# A minibinder against a pyridoxamine 5'-phosphate oxidase family protein

An arginine in a loop of the target met the starting binder through a salt bridge, a backbone hydrogen bond and close packing all at once. It belonged to a pyridoxamine 5'-phosphate oxidase family protein from Hyphomicrobiales, and its partner was a 63-residue minibinder. All structures and binding outcomes here were computed, not measured.

Target sequence: MIKMTPLMKELLDKALEDGTPCLIGTASKEGRPQISPKGSVAVFDGDKLCYWERSHRSSPKRIAENPFVTVYYRNPARKENPYRAGCIRFHGRARIVSSGPEWEKAWGLTNHEEQSKDPDKKGSAVIIDVDLIEQIDSTVIMKKD

Starting binder: SKYLTVKILIFEIKDKNGKVILEITIEIFIDEKGNVTIYIWIEDKNDKLYKFKFHFKREDLLQ

This is the structural model for those sequences.
Amino acid sequence: MIKMTPLMKELLDKALEDGTPCLIGTASKEGRPQISPKGSVAVFDGDKLCYWERSHRSSPKRIAENPFVTVYYRNPARKENPYRAGCIRFHGRARIVSSGPEWEKAWGLTNHEEQSKDPDKKGSAVIIDVDLIEQIDSTVIMKKD
Amino acid sequence: SKYLTVKILIFEIKDKNGKVILEITIEIFIDEKGNVTIYIWIEDKNDKLYKFKFHFKREDLLQ
Repeated sequence: MIKMTPLMKELLDKALEDGTPCLIGTASKEGRPQISPKGSVAVFDGDKLCYWERSHRSSPKRIAENPFVTVYYRNPARKENPYRAGCIRFHGRARIVSSGPEWEKAWGLTNHEEQSKDPDKKGSAVIIDVDLIEQIDSTVIMKKD
Repeated sequence: SKYLTVKILIFEIKDKNGKVILEITIEIFIDEKGNVTIYIWIEDKNDKLYKFKFHFKREDLLQ
């Protein structure tokens, strides 16, 4: 069972403000990786994360070719972060949503700093269906059955 | 060191009609030194969230 805990939500919601935005790992269909910081990662639902994607460049193209993504949170300096090395890895499958209720919800979950970078709402929602949450040493925290 | 363990437990308390009135999340962490930190989160039916934190040093747990 995957369910974002209140502590996970607190850490993710403060990530940009703390100066430690999440990193998103994507891969091409050939398996070439890319890692990008995304300051808008939020809890979308009990088993889902989202972020606001302003770019129409390589990251959305890579997700369309290969839906597997990793969200990497790290903040070892934060006092109330008991995860090993301050790290959490969220693995899942991403989908890109460009309109409708999920798109509007993801926008509403986007922090004000990131919203200010897309005042015309030209971006897309990336919705991640999380199936594995683990610590940096690969100890499983939660896994979908 | 491989001391670090995470255990997460989630409970729903329901009324007689099956409506969830409390959701309780317990997050248990054991660090590399064997110290234990426990977070208890309680969300009531009005979406109010209560947070409790407990910390125990390994030496205190061995007594």

The binder presented four strands. On the first, L4 lay against that arginine, target R84, while V6 and I8 reached target Y83, Q135, I141 and M142. Binder T25, E27, F29, Y39 and W41 on the middle strands covered target T5, P6, L7 and P82, and binder K51 on the fourth paired with target E10 and E80. Each candidate was made from the incumbent, the best design so far, and compared with it.

1. With V6S+E32N, computed binding went down sharply. Binder V6 had packed against target Y83 and Q135, and binder E32 had formed a salt bridge with target R84. The candidate could not be placed reliably, so lost nonpolar surface and lost charge both remained possible causes.

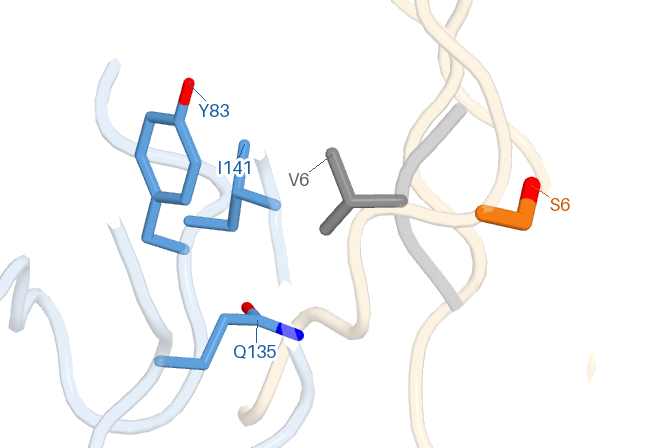
V6S laid onto the earlier pose, with the old side chain gray, the new one orange and target Y83, Q135 and I141 blue. The close-ups each come from a single predicted structure, whose polar contacts are dashed; the discussion ignores those that don't recur across predictions.

2. T5G was predicted to be harmless, though no improvement. Neither threonine nor glycine at this first-strand position held a lasting contact with the target. Binder I10 gained packing against target M1, but the starting design remained the incumbent.

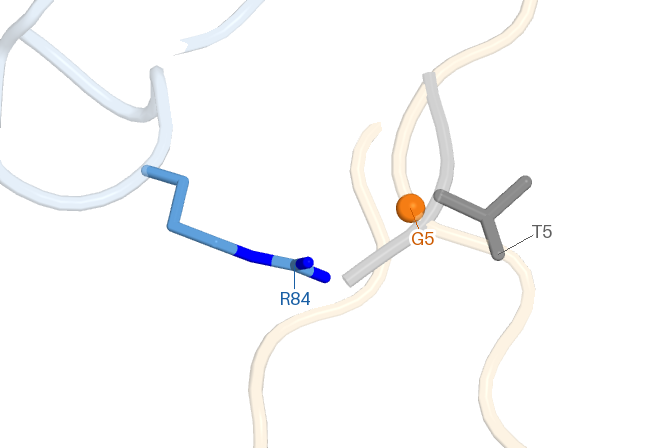
Binder T5G with target R84.

3. L4I+T37L+W41F+H55Y was expected to be a stronger binder and became the incumbent. Binder position 4 traded packing against target R84 for a backbone hydrogen bond to Q135. On the third strand, L37 newly reached target P82, and F41 covered target P6 and L7 as tryptophan had. Binder position 55 stayed out of contact, while S1 engaged target P82 and Y83. Leucine against a proline ring was a plausible nonpolar gain, but no swap was tested alone.

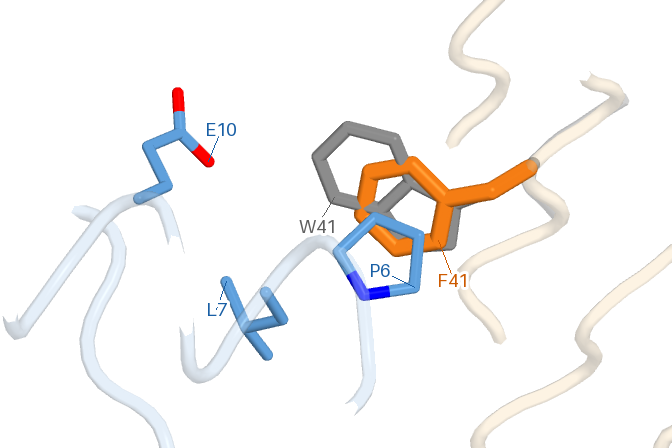
W41F with target P6, L7 and E10.

4. The modelled interaction got stronger with E12Q+V36A, and both swaps were carried forward. Neither position, on the binder's first and third strands, touched the target steadily before or after. Binder E27 gained a hydrogen bond to the backbone of target L7, so any benefit seemed indirect.

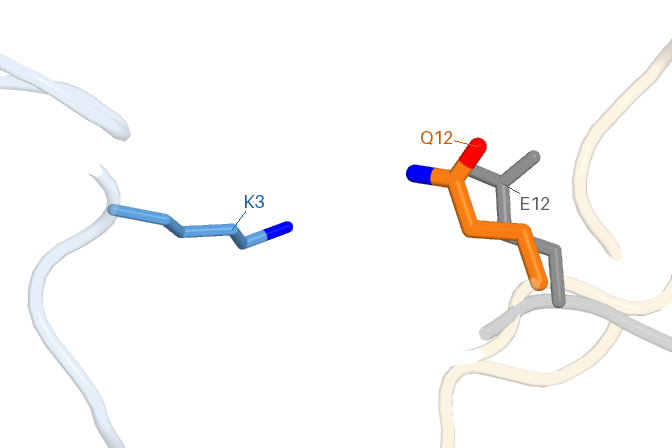
E12Q with target K3.

5. T5G, tried on this newer background, was predicted to be helpful and joined the incumbent. The glycine only grazed target Q135, but its neighbours gained: binder I4 packed against target R84 and made a backbone hydrogen bond to it, and binder V6 made one to target Q135. Binder E27 lost its bond to the target L7 backbone. Glycine's flexibility may have let the strand settle closer, in a way that depended on the swaps adopted since candidate 2.

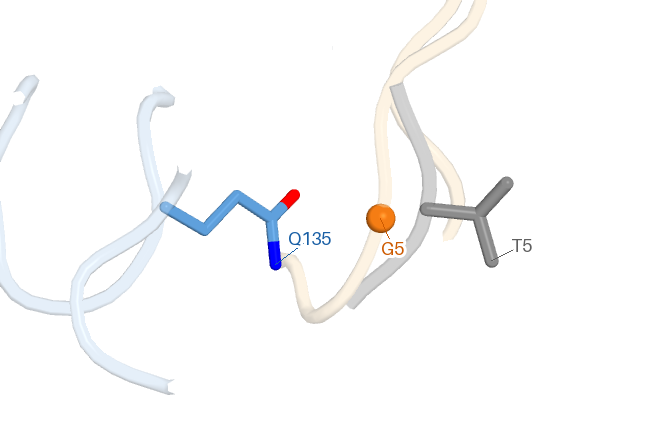
Binder T5G with target Q135.

6. Y3E+G5P+I10Q+Y39F was expected to be a much weaker binder. Binder positions 1 and 3 let go of target P82, and I4 lost its backbone bond to target R84. Binder F39 kept its packing but lacked the hydroxyl that had bonded to target E80. A new hydrogen bond from binder Q10 to the target K3 backbone did not compensate. Proline may have distorted the first strand, though its share could not be separated.

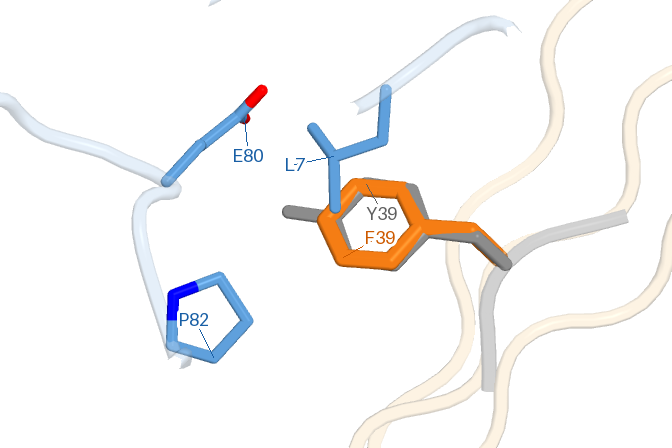
Y39F with target L7, E80 and P82.

7. Computed binding went down with I4V+I8V+E27I+F41Y. The valines, each a carbon smaller than isoleucine, only brushed the target, including T5, I141 and M142, where binder I8 had rested. Binder I27 still packed but could not hydrogen-bond to target T5 and Y83, while Y41 kept the contacts of phenylalanine. Binder K51 also lost its salt bridge to target E80. Looser packing and lost polar contacts could both have contributed.

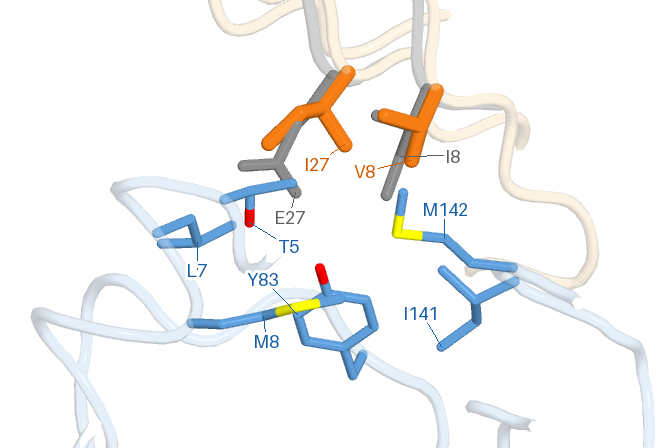
E27I and I8V with target T5, L7, Y83, I141 and M142.

8. I4P+F52Y was predicted to be very harmful. Binder P4 kept the backbone bond to target Q135 but lost hold of R84, consistent with proline having no amide hydrogen to donate. Binder S1 and V6 also came away from target P82 and Y83, respectively. Position 52, on the binder's fourth strand, had no stable target contact in either form.

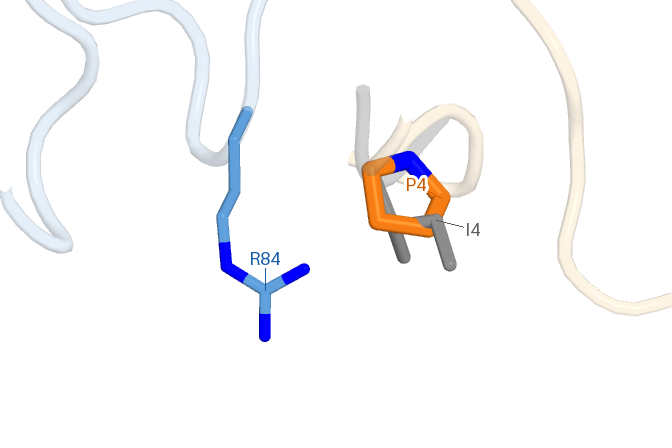
I4P with target R84.

9. I30T left computed binding about level, and the incumbent stood. This second-strand position stayed clear of the target. The backbone bonds from binder I4 to target R84 and binder V6 to target Q135 nevertheless disappeared, suggesting that their loss alone need not explain a large decline.

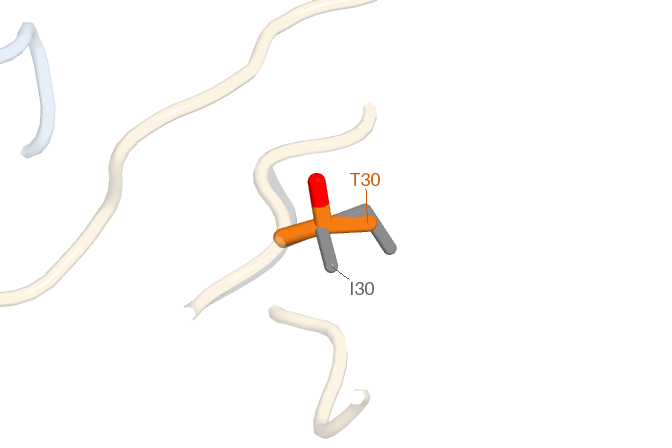
I30T, with no target residue near enough to draw.

10. D60E was predicted to be harmless but was not adopted. It lengthened an acidic side chain in the binder's helix, where neither version engaged the target.

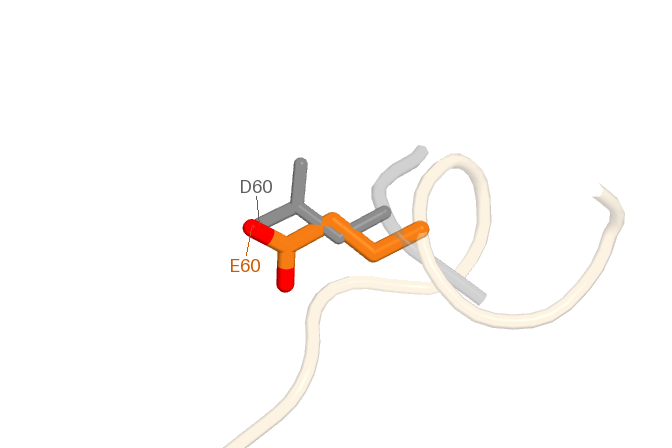
D60E, with no target residue close enough to show.

11. The modelled interaction got far weaker with T25N+E27L+Y39I+F41W. No dependable pose emerged. In the incumbent these positions had covered target T5, P6, L7 and P82, with hydrogen bonds from binder E27 to target T5 and Y83 and from binder Y39 to target E80. Leucine and isoleucine side chains could not supply those bonds. Tryptophan had fitted at position 41 in the starting design, making the other swaps likelier causes.

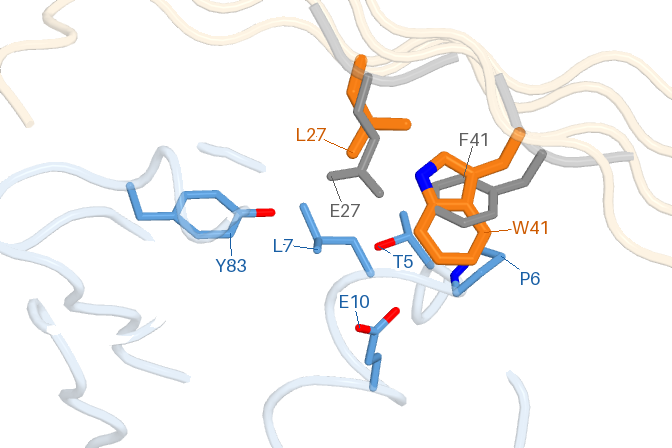
E27L and F41W with target T5, P6, L7, E10 and Y83.

12. Y50R was expected to bind about as well as the incumbent, which stayed. Neither residue made a lasting target contact. Because side chains alternate along a strand, this one probably faced away from the surface engaged by its binder neighbour K51.

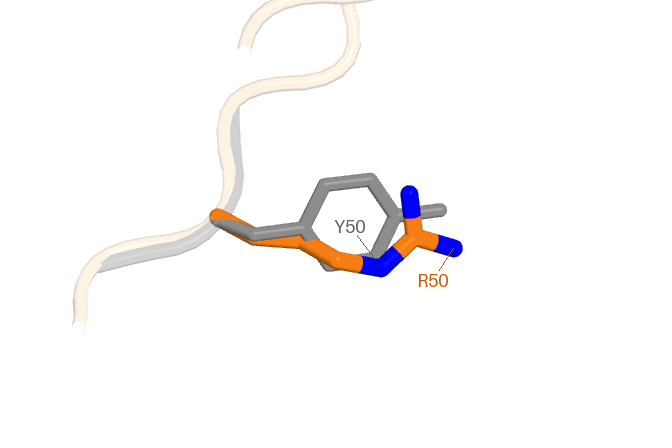
Y50R, with no target residue within drawing range.

13. Computed binding fell steeply with Y3Q+T25Y. Binder Y3 had rested on target P82, whereas glutamine only skimmed R84. Binder Y25 kept contact with target T5 and P6 and added K3, yet binder S1 left target P82 and binder I4 lost its backbone bond to target R84. The missing ring at position 3, the extra bulk at 25, or both may have unsettled the binder's N-terminus.

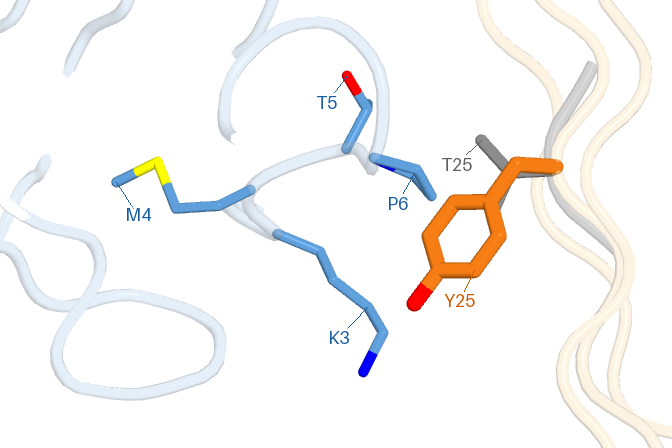
T25Y with target K3, M4, T5 and P6.

14. F52Y alone left the modelled interaction essentially unchanged and was not kept. The position again stayed off the target. This pointed to I4P as the likely source of the predicted harm in candidate 8.

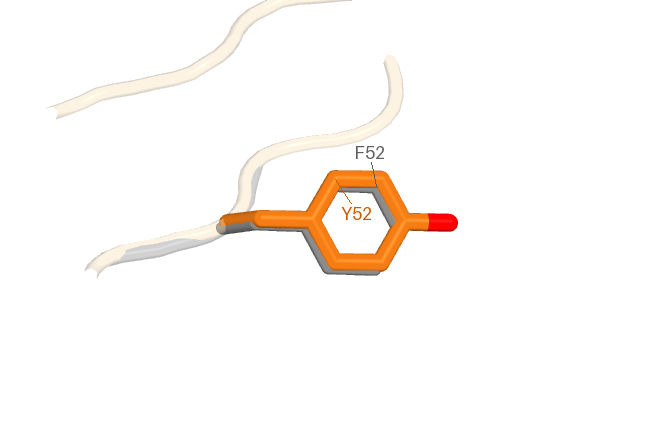
F52Y, with no target residue near enough to appear.

15. I4L+V6I+I8M+K51H was predicted to be severely harmful. Binder L4 no longer held target R84 or Q135, binder I6 lacked the backbone bond to Q135, and binder M8 missed target I141. Histidine, shorter than lysine and mostly uncharged, gave up the salt bridges to target E10 and E80. The first strand stayed nonpolar, so its altered shape, the lost charge at 51, or both could have been responsible.

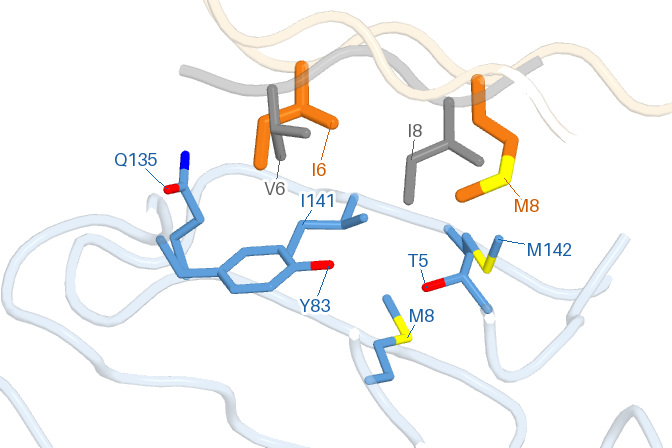
I8M and V6I with target T5, M8, Y83, Q135, I141 and M142.

16. I4Y+E27W was expected to be a far weaker binder. Large aromatic rings replaced binder I4, which had engaged target R84 and Q135, and binder E27, which had bonded to target T5 and Y83. Crowding and the missing carboxylate were reasonable explanations, but the pose was too uncertain to check them.

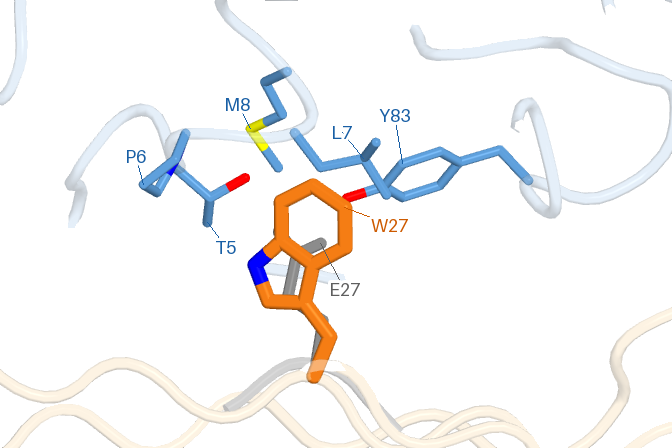
E27W laid onto the earlier pose, with target T5, P6, L7, M8 and Y83.

17. With T25D+L37Y, the modelled interaction got much weaker. Binder T25 had sat against target T5 and P6, and binder L37 against target P82. Aspartate may have been costly to bury and tyrosine too large, although no trustworthy complex was obtained to show either.

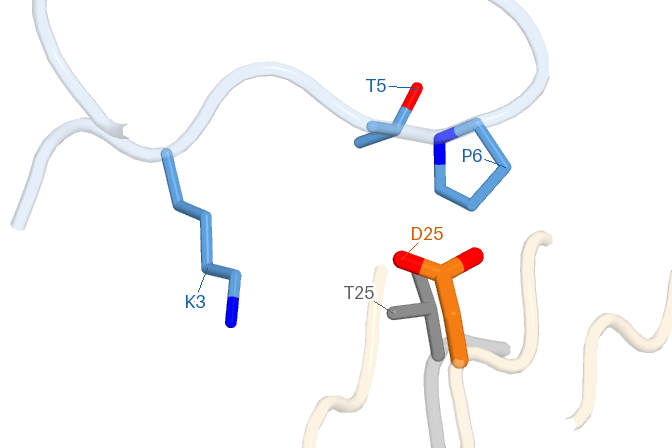
T25D with target K3, T5 and P6.

18. I4F+I8L+E23Q+F29S sent computed binding far down. Serine removed the binder ring that had spanned target L7, P82 and Y83, and glutamine removed the charge paired with target K3. The other swaps reshaped the first strand's packing surface. Without a reliable placement, the decline could not be assigned among them.

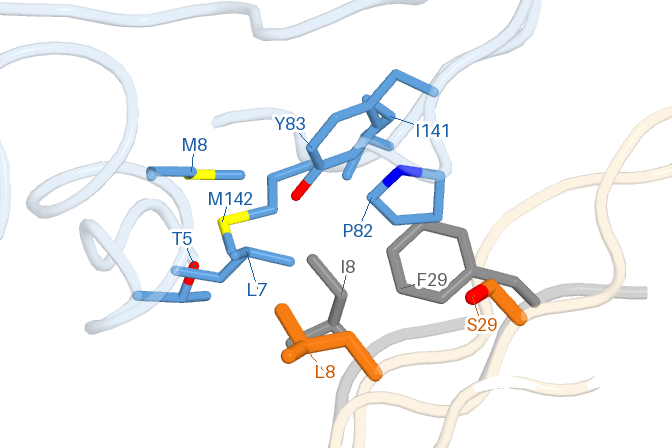
I8L and F29S with target T5, L7, P82, Y83, I141 and M142.

The best design overall was candidate 5, carrying L4I+T5G+E12Q+V36A+T37L+W41F+H55Y. It was expected to be a much stronger binder than the start, and its interface was modelled with confidence.

Final binder: SKYIGVKILIFQIKDKNGKVILEITIEIFIDEKGNALIYIFIEDKNDKLYKFKFYFKREDLLQ

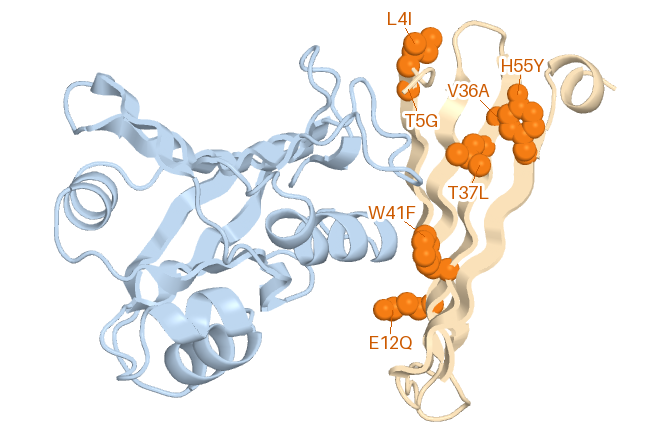
The final complex, with the target pale blue, the binder pale orange and side chains that differ from the start as orange spheres.

The predictions favored a closely fitted nonpolar face with polar partners around it. On the binder's first strand, that meant β-branched residues of particular sizes: I4 against target R84, V6 against Y83 and I141, and I8 against T5, I141 and M142. Glycine at binder position 5 helped once the earlier swaps were present. Target P6, L7 and P82 were covered by the binder's aromatic Y3, F29, Y39 and F41, along with L37 and a small, neutral T25.

The favored polar groups were binder E27 for hydrogen bonds to target T5 and Y83, binder E23 opposite target K3, and binder K51 and K53 facing the acidic patch of target E10 and E80. The predictions disfavored candidates with proline in the first strand, resized residues at binder positions 4, 6 or 8, bulk or charge at 25, nonpolar residues at 27, or loss of the rings at 3 and 29 or the charge at 51. Most of these preferences came from combined swaps, so they described the face as a whole more securely than any single position.